An antibody Fv against an I9 family protease inhibitor

The starting design was an antibody Fv modelled against a protease inhibitor I9 family protein from Bacillaceae, or possibly one domain of it. The structures and binding outcomes here are in silico predictions, not measurements.

Target: MPTIYVDPLITMNTNEEITLIIHFRTLPAHAAVAIAKSSGYSLSQEKAEQEVEASHLRFRRDVQRFLSEVGIPFKINHIYKTVFNGVSLSIQGNKIPVLLQSPEIAAIYANKEFKINPPYLQY

Starting design: VH: EVQLVQSGPEVKKPGASIKVSCRASGYTFTDYAITWVRQAPGQGLEWMGWILVLFGRTNSAQKFQGRVTMTTDTSTSTAYMEVRSLRSDDTAVYYCARHPWYVTSYEYFEYWGQGTLVTVSS VL: DIVMTQSPLSLPVTLGQPASISCRSSRGLLDYNGRSDLNWFQQRPGQSPRRLIHNASNRDSGVPDRFSGSGSRTDFTLKISRVEAEDVGVYYCMQDLSTTYTFGQGTKVEIK

Numbering runs sequentially along each chain, and residues called heavy or light belong to the antibody. CDR-H3 lay along the target's N-terminal segment, with heavy Trp101 and Val103 forming main-chain hydrogen bonds to it at target Ile4 and Val6. Heavy Trp50, Leu52 and Trp101 joined light Tyr101 around target Met1. In CDR-H2, heavy Phe55 and Arg57 rested on a helical surface that included target Phe66, Val98 and Gln101. In CDR-L1, light Tyr32 reached target His23, Leu27, Ala106 and Tyr120. Each step was made from and compared with the reference, the best design so far, which was initially this one.

In step 1, following heavy F55Y, heavy Y106M and light Y101F, predicted binding was greatly reduced. In the reference, heavy Phe55 lay against target Val98 and Gln101, heavy Tyr106 touched target Tyr5, and light Tyr101 hydrogen-bonded to the backbone of target Met1. The mutations added a hydroxyl at the first site, removed a ring at the second and removed a hydroxyl at the third. The variant could not be placed reliably, and no single change could be blamed.

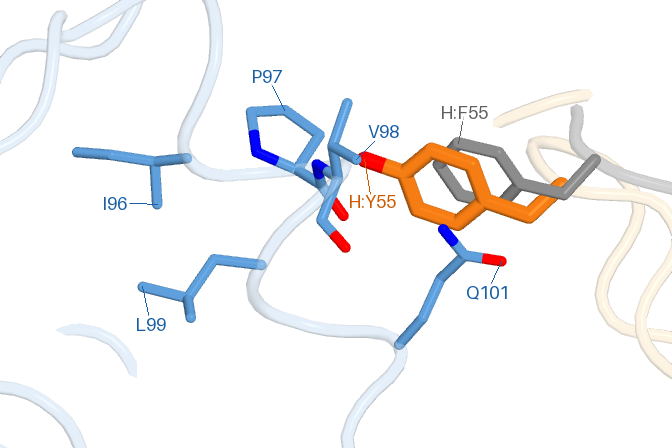
Heavy F55Y is overlaid on the reference pose near target Pro97, Val98 and Gln101, with the old side chain gray, the new one orange and target residues blue. These views use one predicted model apiece and draw its polar contacts as dashes; some don't hold up in repeat predictions, and the text doesn't count them.

In step 2, adding heavy V103T was expected to leave binding about the same. Threonine, like valine, touched target Thr3 and kept the main-chain bonds to target Ile4 and Val6. Elsewhere, some packing around target Met1 was lost and light Arg73 gained a bond to the backbone of target Ser38. A similarly shaped side chain was probably tolerated because this CDR-H3 position worked largely through its backbone. The mutation was not kept.

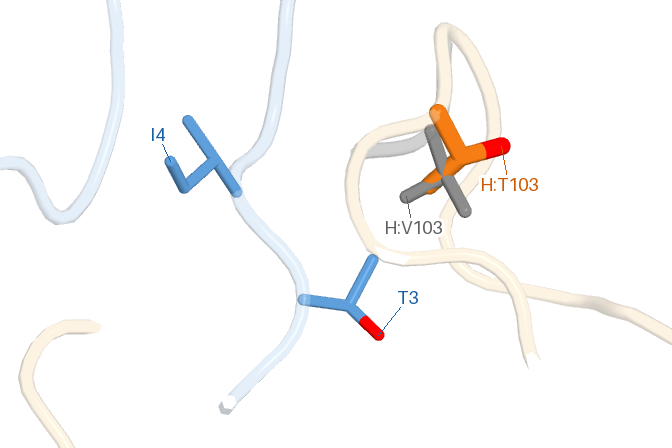
Heavy V103T is shown beside target Thr3 and Ile4.

Step 3 combined heavy R57W, W101L and Y108R, which, per the model, severely impaired recognition. Heavy Arg57 had contacted target Phe66 and Gln101, and heavy Trp101 had covered target Met1, Pro97 and Leu100, whereas heavy Tyr108 only grazed target Thr3. No dependable complex emerged. The two well-engaged positions were the likelier causes, though this step could not separate them.

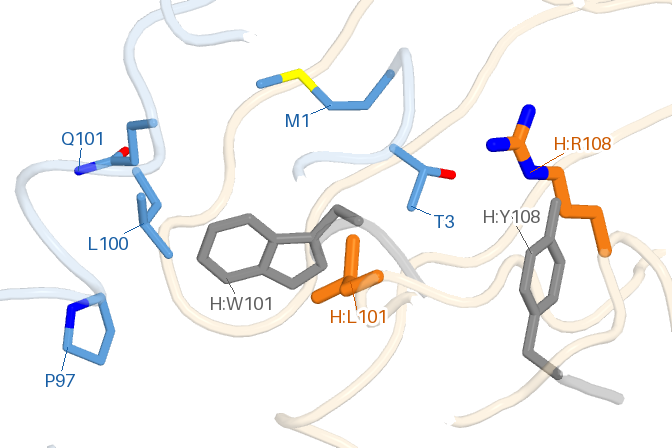
Heavy W101L and Y108R are overlaid on the reference pose with target Met1, Thr3, Pro97 and Leu100.

For the heavy Y102N and light L97W variant of step 4, modelled binding was far worse. Heavy Tyr102 had spanned a hydrophobic patch of target Ile4, Val6, Met12 and Leu100, while light Leu97 in CDR-L3 merely brushed target Pro2 and Arg25. A small, polar asparagine would be a poor cover for that patch. With the variant's placement uncertain, however, the bulky tryptophan could not be excluded as a cause.

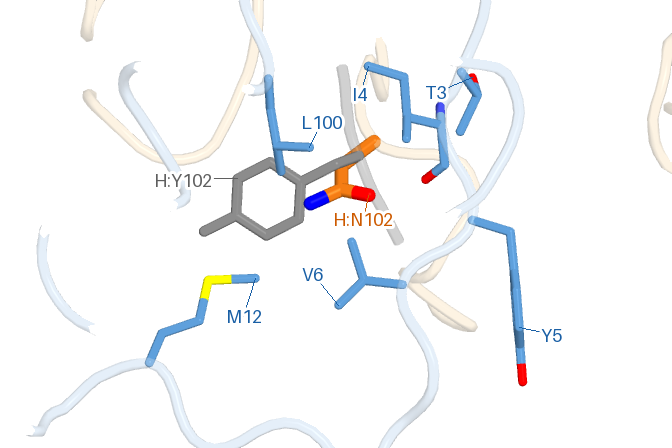
Heavy Y102N is overlaid on the reference pose among target Ile4, Val6, Met12 and Leu100.

In step 5, following heavy R57Y alone, predicted binding fell sharply, and the model found no convincing arrangement. The arginine had sat near target Arg65, an apparently unfavorable pairing of like charges, but it also leaned on target Phe66 and hydrogen-bonded to the backbone of target Gln101. Its reach and donor groups probably outweighed the repulsion, and a rigid ring seemed unable to replace them.

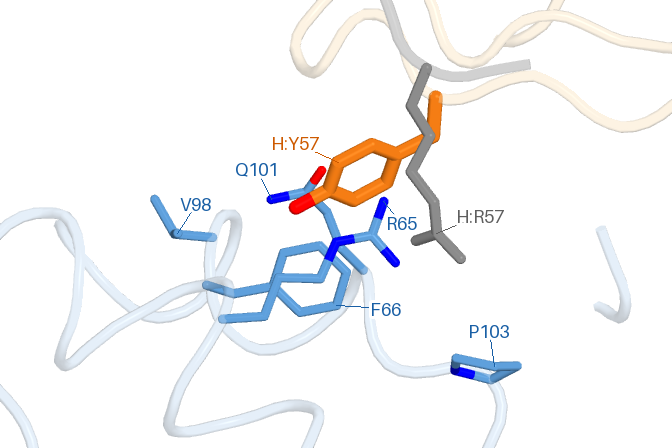
Heavy R57Y is overlaid on the reference pose near target Arg65, Phe66 and Gln101.

In step 6, adding heavy W101L by itself was predicted to make binding much weaker. Leucine remained hydrophobic and could in principle make the same main-chain bond to target Ile4, yet no reliable pose resulted. The broad indole was probably needed to bridge target Met1, Pro97 and Leu100. This mutation alone was thus enough to produce a loss like that in step 3.

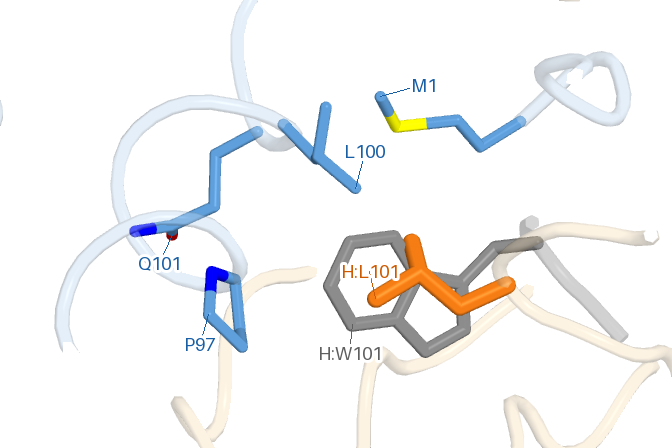
Heavy W101L is shown with target Met1, Pro97, Leu100 and Gln101.

Step 7 paired heavy F55Y with heavy R57K, and the model indicated greatly impaired recognition. Both CDR-H2 changes were conservative, but the Fv no longer had a well-defined position. Tyrosine would bring a hydroxyl to the surface around target Val98, while lysine would keep the charge without the guanidinium group that could reach target Gln101. Either might have been responsible, and the starting design remained the reference.

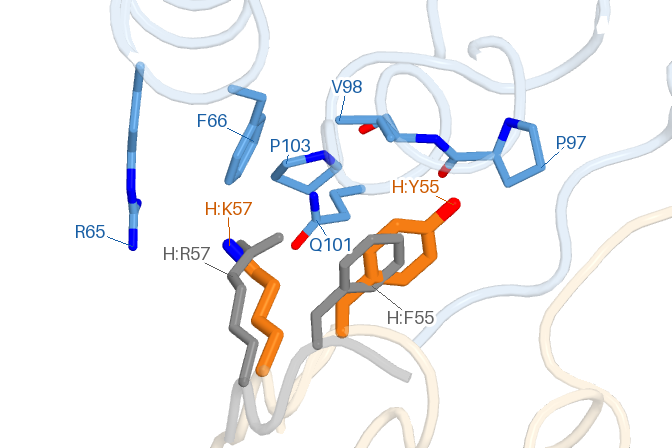
Heavy F55Y and R57K are overlaid on the reference pose near target Arg65, Phe66, Val98 and Gln101.

For the light D31L variant of step 8, the interface was predicted to bind better. The CDR-L1 aspartate had made no lasting contact, whereas leucine settled against target Arg25, plausibly using the nonpolar part of that long side chain. Heavy Phe55 also gained target Pro97 and light Arg73 gained target Tyr41, although some packing at target Met1 and Pro2 was lost. This variant became the reference.

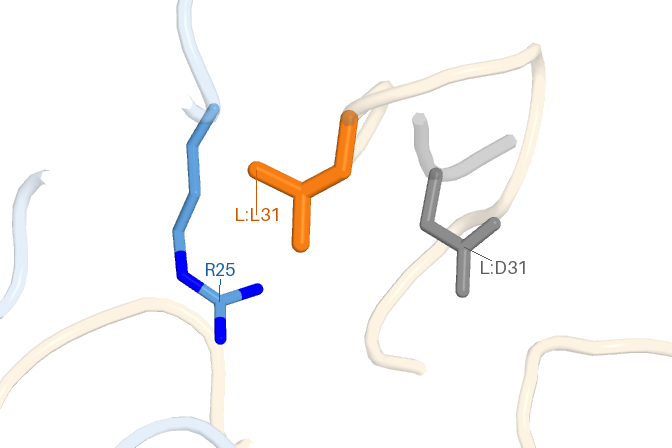
Light D31L is shown beside target Arg25.

In step 9, following heavy R57H and Y108H, computed binding was much reduced, with no trustworthy pose. Heavy Tyr108 had no persistent contact in the reference, so suspicion fell on the loss of heavy Arg57 from target Phe66 and Gln101. Histidine was probably too short to stand in for it, a reading consistent with step 5 but not tested alone.

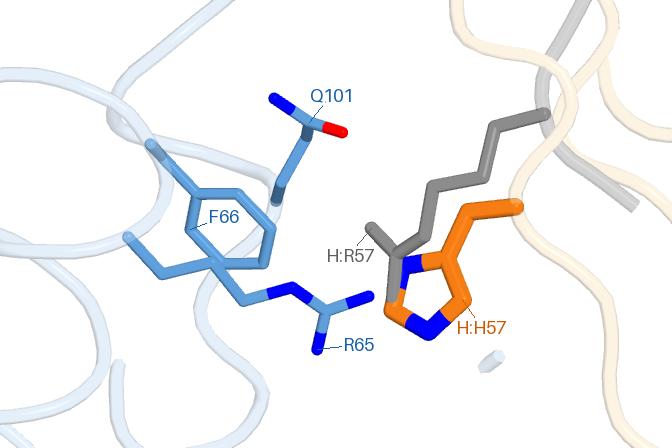
Heavy R57H is shown with target Arg65, Phe66 and Gln101.

In step 10, adding light D37Y and L97Y was expected to make binding tighter. Light Asp37 in CDR-L1 gave up a salt bridge with target Arg25, and its replacement hydrogen-bonded to the backbone of target Thr3. Light Tyr97 made a backbone hydrogen bond with target Arg25, where leucine had only skimmed target Pro2. Packing at target Met1 and Pro2 returned, while contacts with target Ile35 and Tyr41 lapsed. Together the new interactions apparently more than repaid the salt bridge, and both mutations were carried forward.

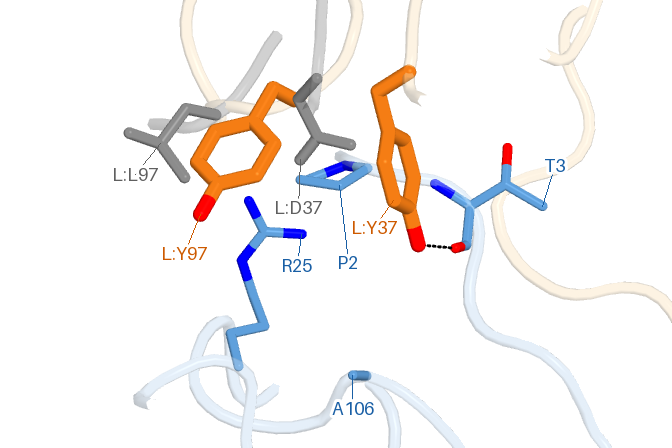
Light D37Y and L97Y are shown with target Pro2, Thr3, Arg25 and Ala106.

Step 11 joined heavy V103T to light D96R and, per the model, left recognition essentially intact. Threonine again preserved the main-chain pairing. At light position 96 in CDR-L3, both aspartate and arginine made only glancing contact with the target's N-terminus, which may explain why a charge reversal mattered so little. A few surrounding contacts were exchanged, and neither mutation was kept.

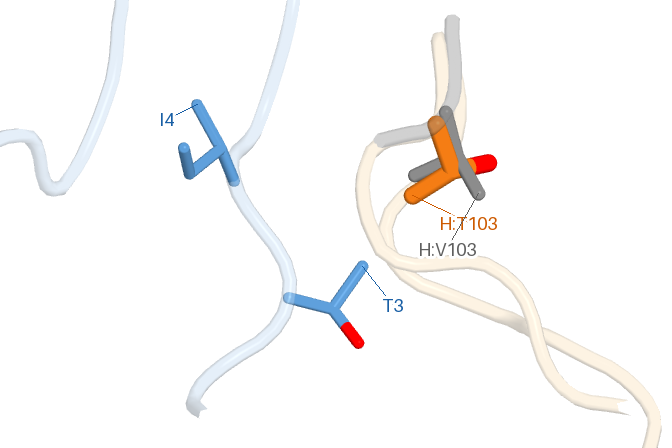
Heavy V103T is shown next to target Thr3 and Ile4.

For the heavy W50L and P100L variant of step 12, predicted binding was far worse. Heavy Trp50 in CDR-H2 had flanked target Met1, and heavy Pro100 in CDR-H3 had made a backbone hydrogen bond with target Thr3. A smaller wall beside the methionine or a less constrained loop could each have contributed, but the complex was too uncertain to tell.

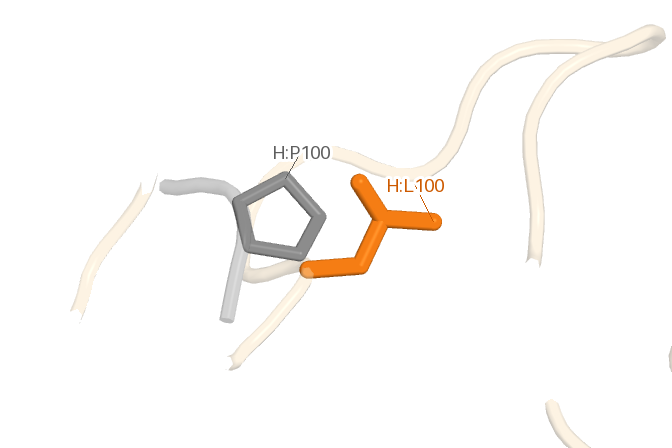
Heavy P100L is overlaid on the reference pose, with no target residue near enough to draw.

In step 13, following heavy L52D, heavy T104I and light Y101M, modelled binding dropped steeply. Heavy Leu52 and light Tyr101 had both bordered target Met1, and heavy Thr104 had touched target Val6 and Pro8. A carboxylate against the methionine side chain was a plausible liability, as was losing the tyrosine's hydrogen bond. Without a settled pose or separate variants, the three effects remained entangled.

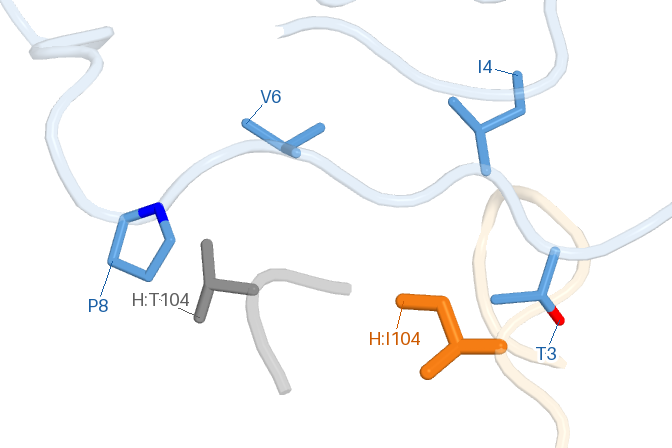
Heavy T104I is overlaid on the reference pose near target Val6 and Pro8.

In step 14, adding light G34Y, D96R and Y101E was predicted to tighten binding. Light Glu101 lost the ring's packing against target Met1 but kept a hydrogen bond to its backbone, and heavy His99 now both touched and hydrogen-bonded to that residue. An acid might suit the amino terminus there, although that advantage could vanish if the natural chain extends further. Light Arg96 stayed marginal and light Tyr34 in CDR-L1 found no stable partner, so their contacts explained little. Despite lost bonds to the backbones of target Thr3 and Gln101, all three mutations entered the reference, their individual shares unknown.

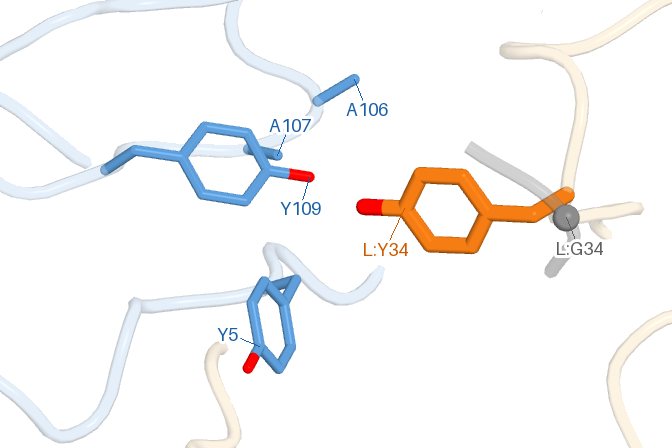
Light G34Y is shown with target Tyr5, Ala106, Ala107 and Tyr109.

Step 15 combined heavy F55L with the reversion light Y34G, which by the model's estimate strongly impaired recognition. Phenylalanine had lain across target Pro97, Val98 and Gln101, and leucine held none of them. The Fv shifted, heavy Arg57 lost its bond to target Gln101, and the hold on target Met1 loosened. Light position 34 had no consistent contact in either form, making the loss of heavy Phe55 the likelier, though unproven, cause. The reference stood.

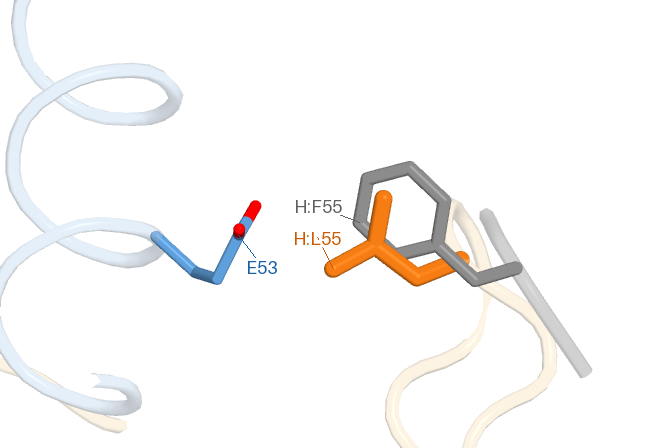
Heavy F55L is shown with target Glu53, the earlier binder being superimposed on the variant's pose.

For the heavy P100R variant of step 16, the interface was predicted to bind worse. The backbone hydrogen bond with target Thr3 survived, but packing was lost along CDR-H3, between heavy His99 and target Met1, heavy Trp101 and target Pro97, and heavy Thr104 and target Pro8. Proline probably served to shape the loop for its neighbors, and it was retained.

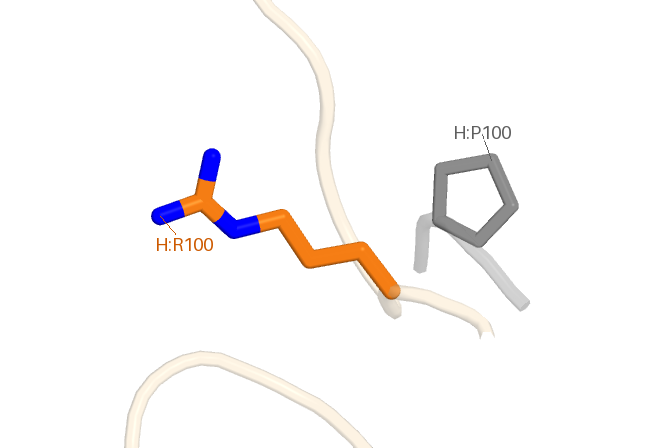
Heavy P100R is shown with no target residue within drawing distance.

In step 17, following light L31N and Y32Q, predicted binding was enhanced. Light Leu31 had by then only slight contact with target Arg25 and Leu27, whereas asparagine fitted against target Arg25 and Ala106. Light Tyr32 had hydrogen-bonded to target His23 and touched target Ala106 and Ala107. Glutamine instead nestled among target His23, Leu27, Pro28 and Asn85, bonding to the backbones of target Phe24 and Asn85, while light Asn33 took over the bond to target His23. An amide can both donate and accept hydrogen bonds, which probably suited these target loops. Both mutations were kept, and neither could be credited alone.

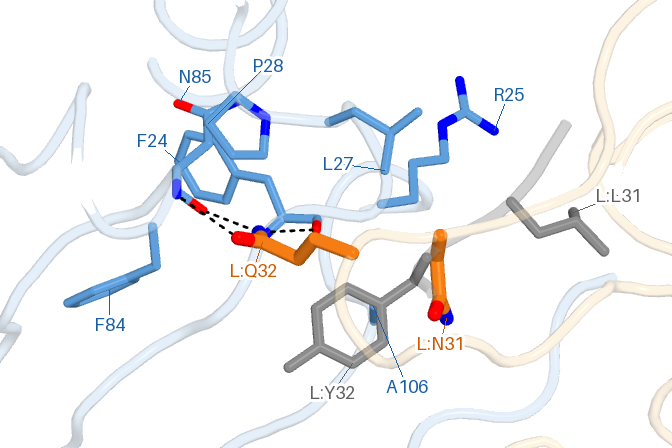
Light L31N and Y32Q are shown among target Phe24, Arg25, Leu27, Pro28, Asn85 and Ala106.

The step 17 variant was the best overall, with a confidently modelled interface and far better predicted binding than the start. It carried light D31N, Y32Q, G34Y, D37Y, D96R, L97Y and Y101E, with the heavy chain unchanged.

Final design: VH: EVQLVQSGPEVKKPGASIKVSCRASGYTFTDYAITWVRQAPGQGLEWMGWILVLFGRTNSAQKFQGRVTMTTDTSTSTAYMEVRSLRSDDTAVYYCARHPWYVTSYEYFEYWGQGTLVTVSS VL: DIVMTQSPLSLPVTLGQPASISCRSSRGLLNQNYRSYLNWFQQRPGQSPRRLIHNASNRDSGVPDRFSGSGSRTDFTLKISRVEAEDVGVYYCMQRYSTTETFGQGTKVEIK

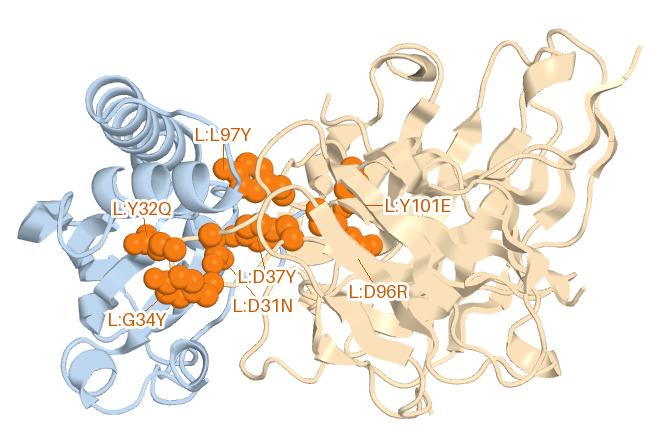
The whole final complex is shown with the target pale blue, the binder pale orange and the side chains that differ from the start as orange spheres.

The predictions favored a binder that paired its CDR-H3 backbone with target Thr3 to Val6 and enclosed target Met1. They preferred proline at heavy 100 and large aromatics at heavy 101 and 102 over the hydrophobic surface around target Leu100, while accepting valine or threonine at heavy 103. In CDR-H2 they favored arginine at heavy 57 despite the nearby positive charge, phenylalanine at heavy 55, and hydrophobic heavy Trp50 and Leu52. Among these preferences, only those at heavy 57, 100, 101 and 103 were tested singly.

The predicted gains came from the light chain: amides at 31 and 32 for the target loops around Arg25 and Asn85, tyrosines at 37 and 97 beside target Arg25, and a side chain at 101 able to hydrogen-bond to the backbone of target Met1. The changes to avoid, on this computed evidence, were shrinking the contacting aromatics of the heavy chain, putting polar groups against the target's hydrophobic patches, and replacing heavy Arg57 or Pro100.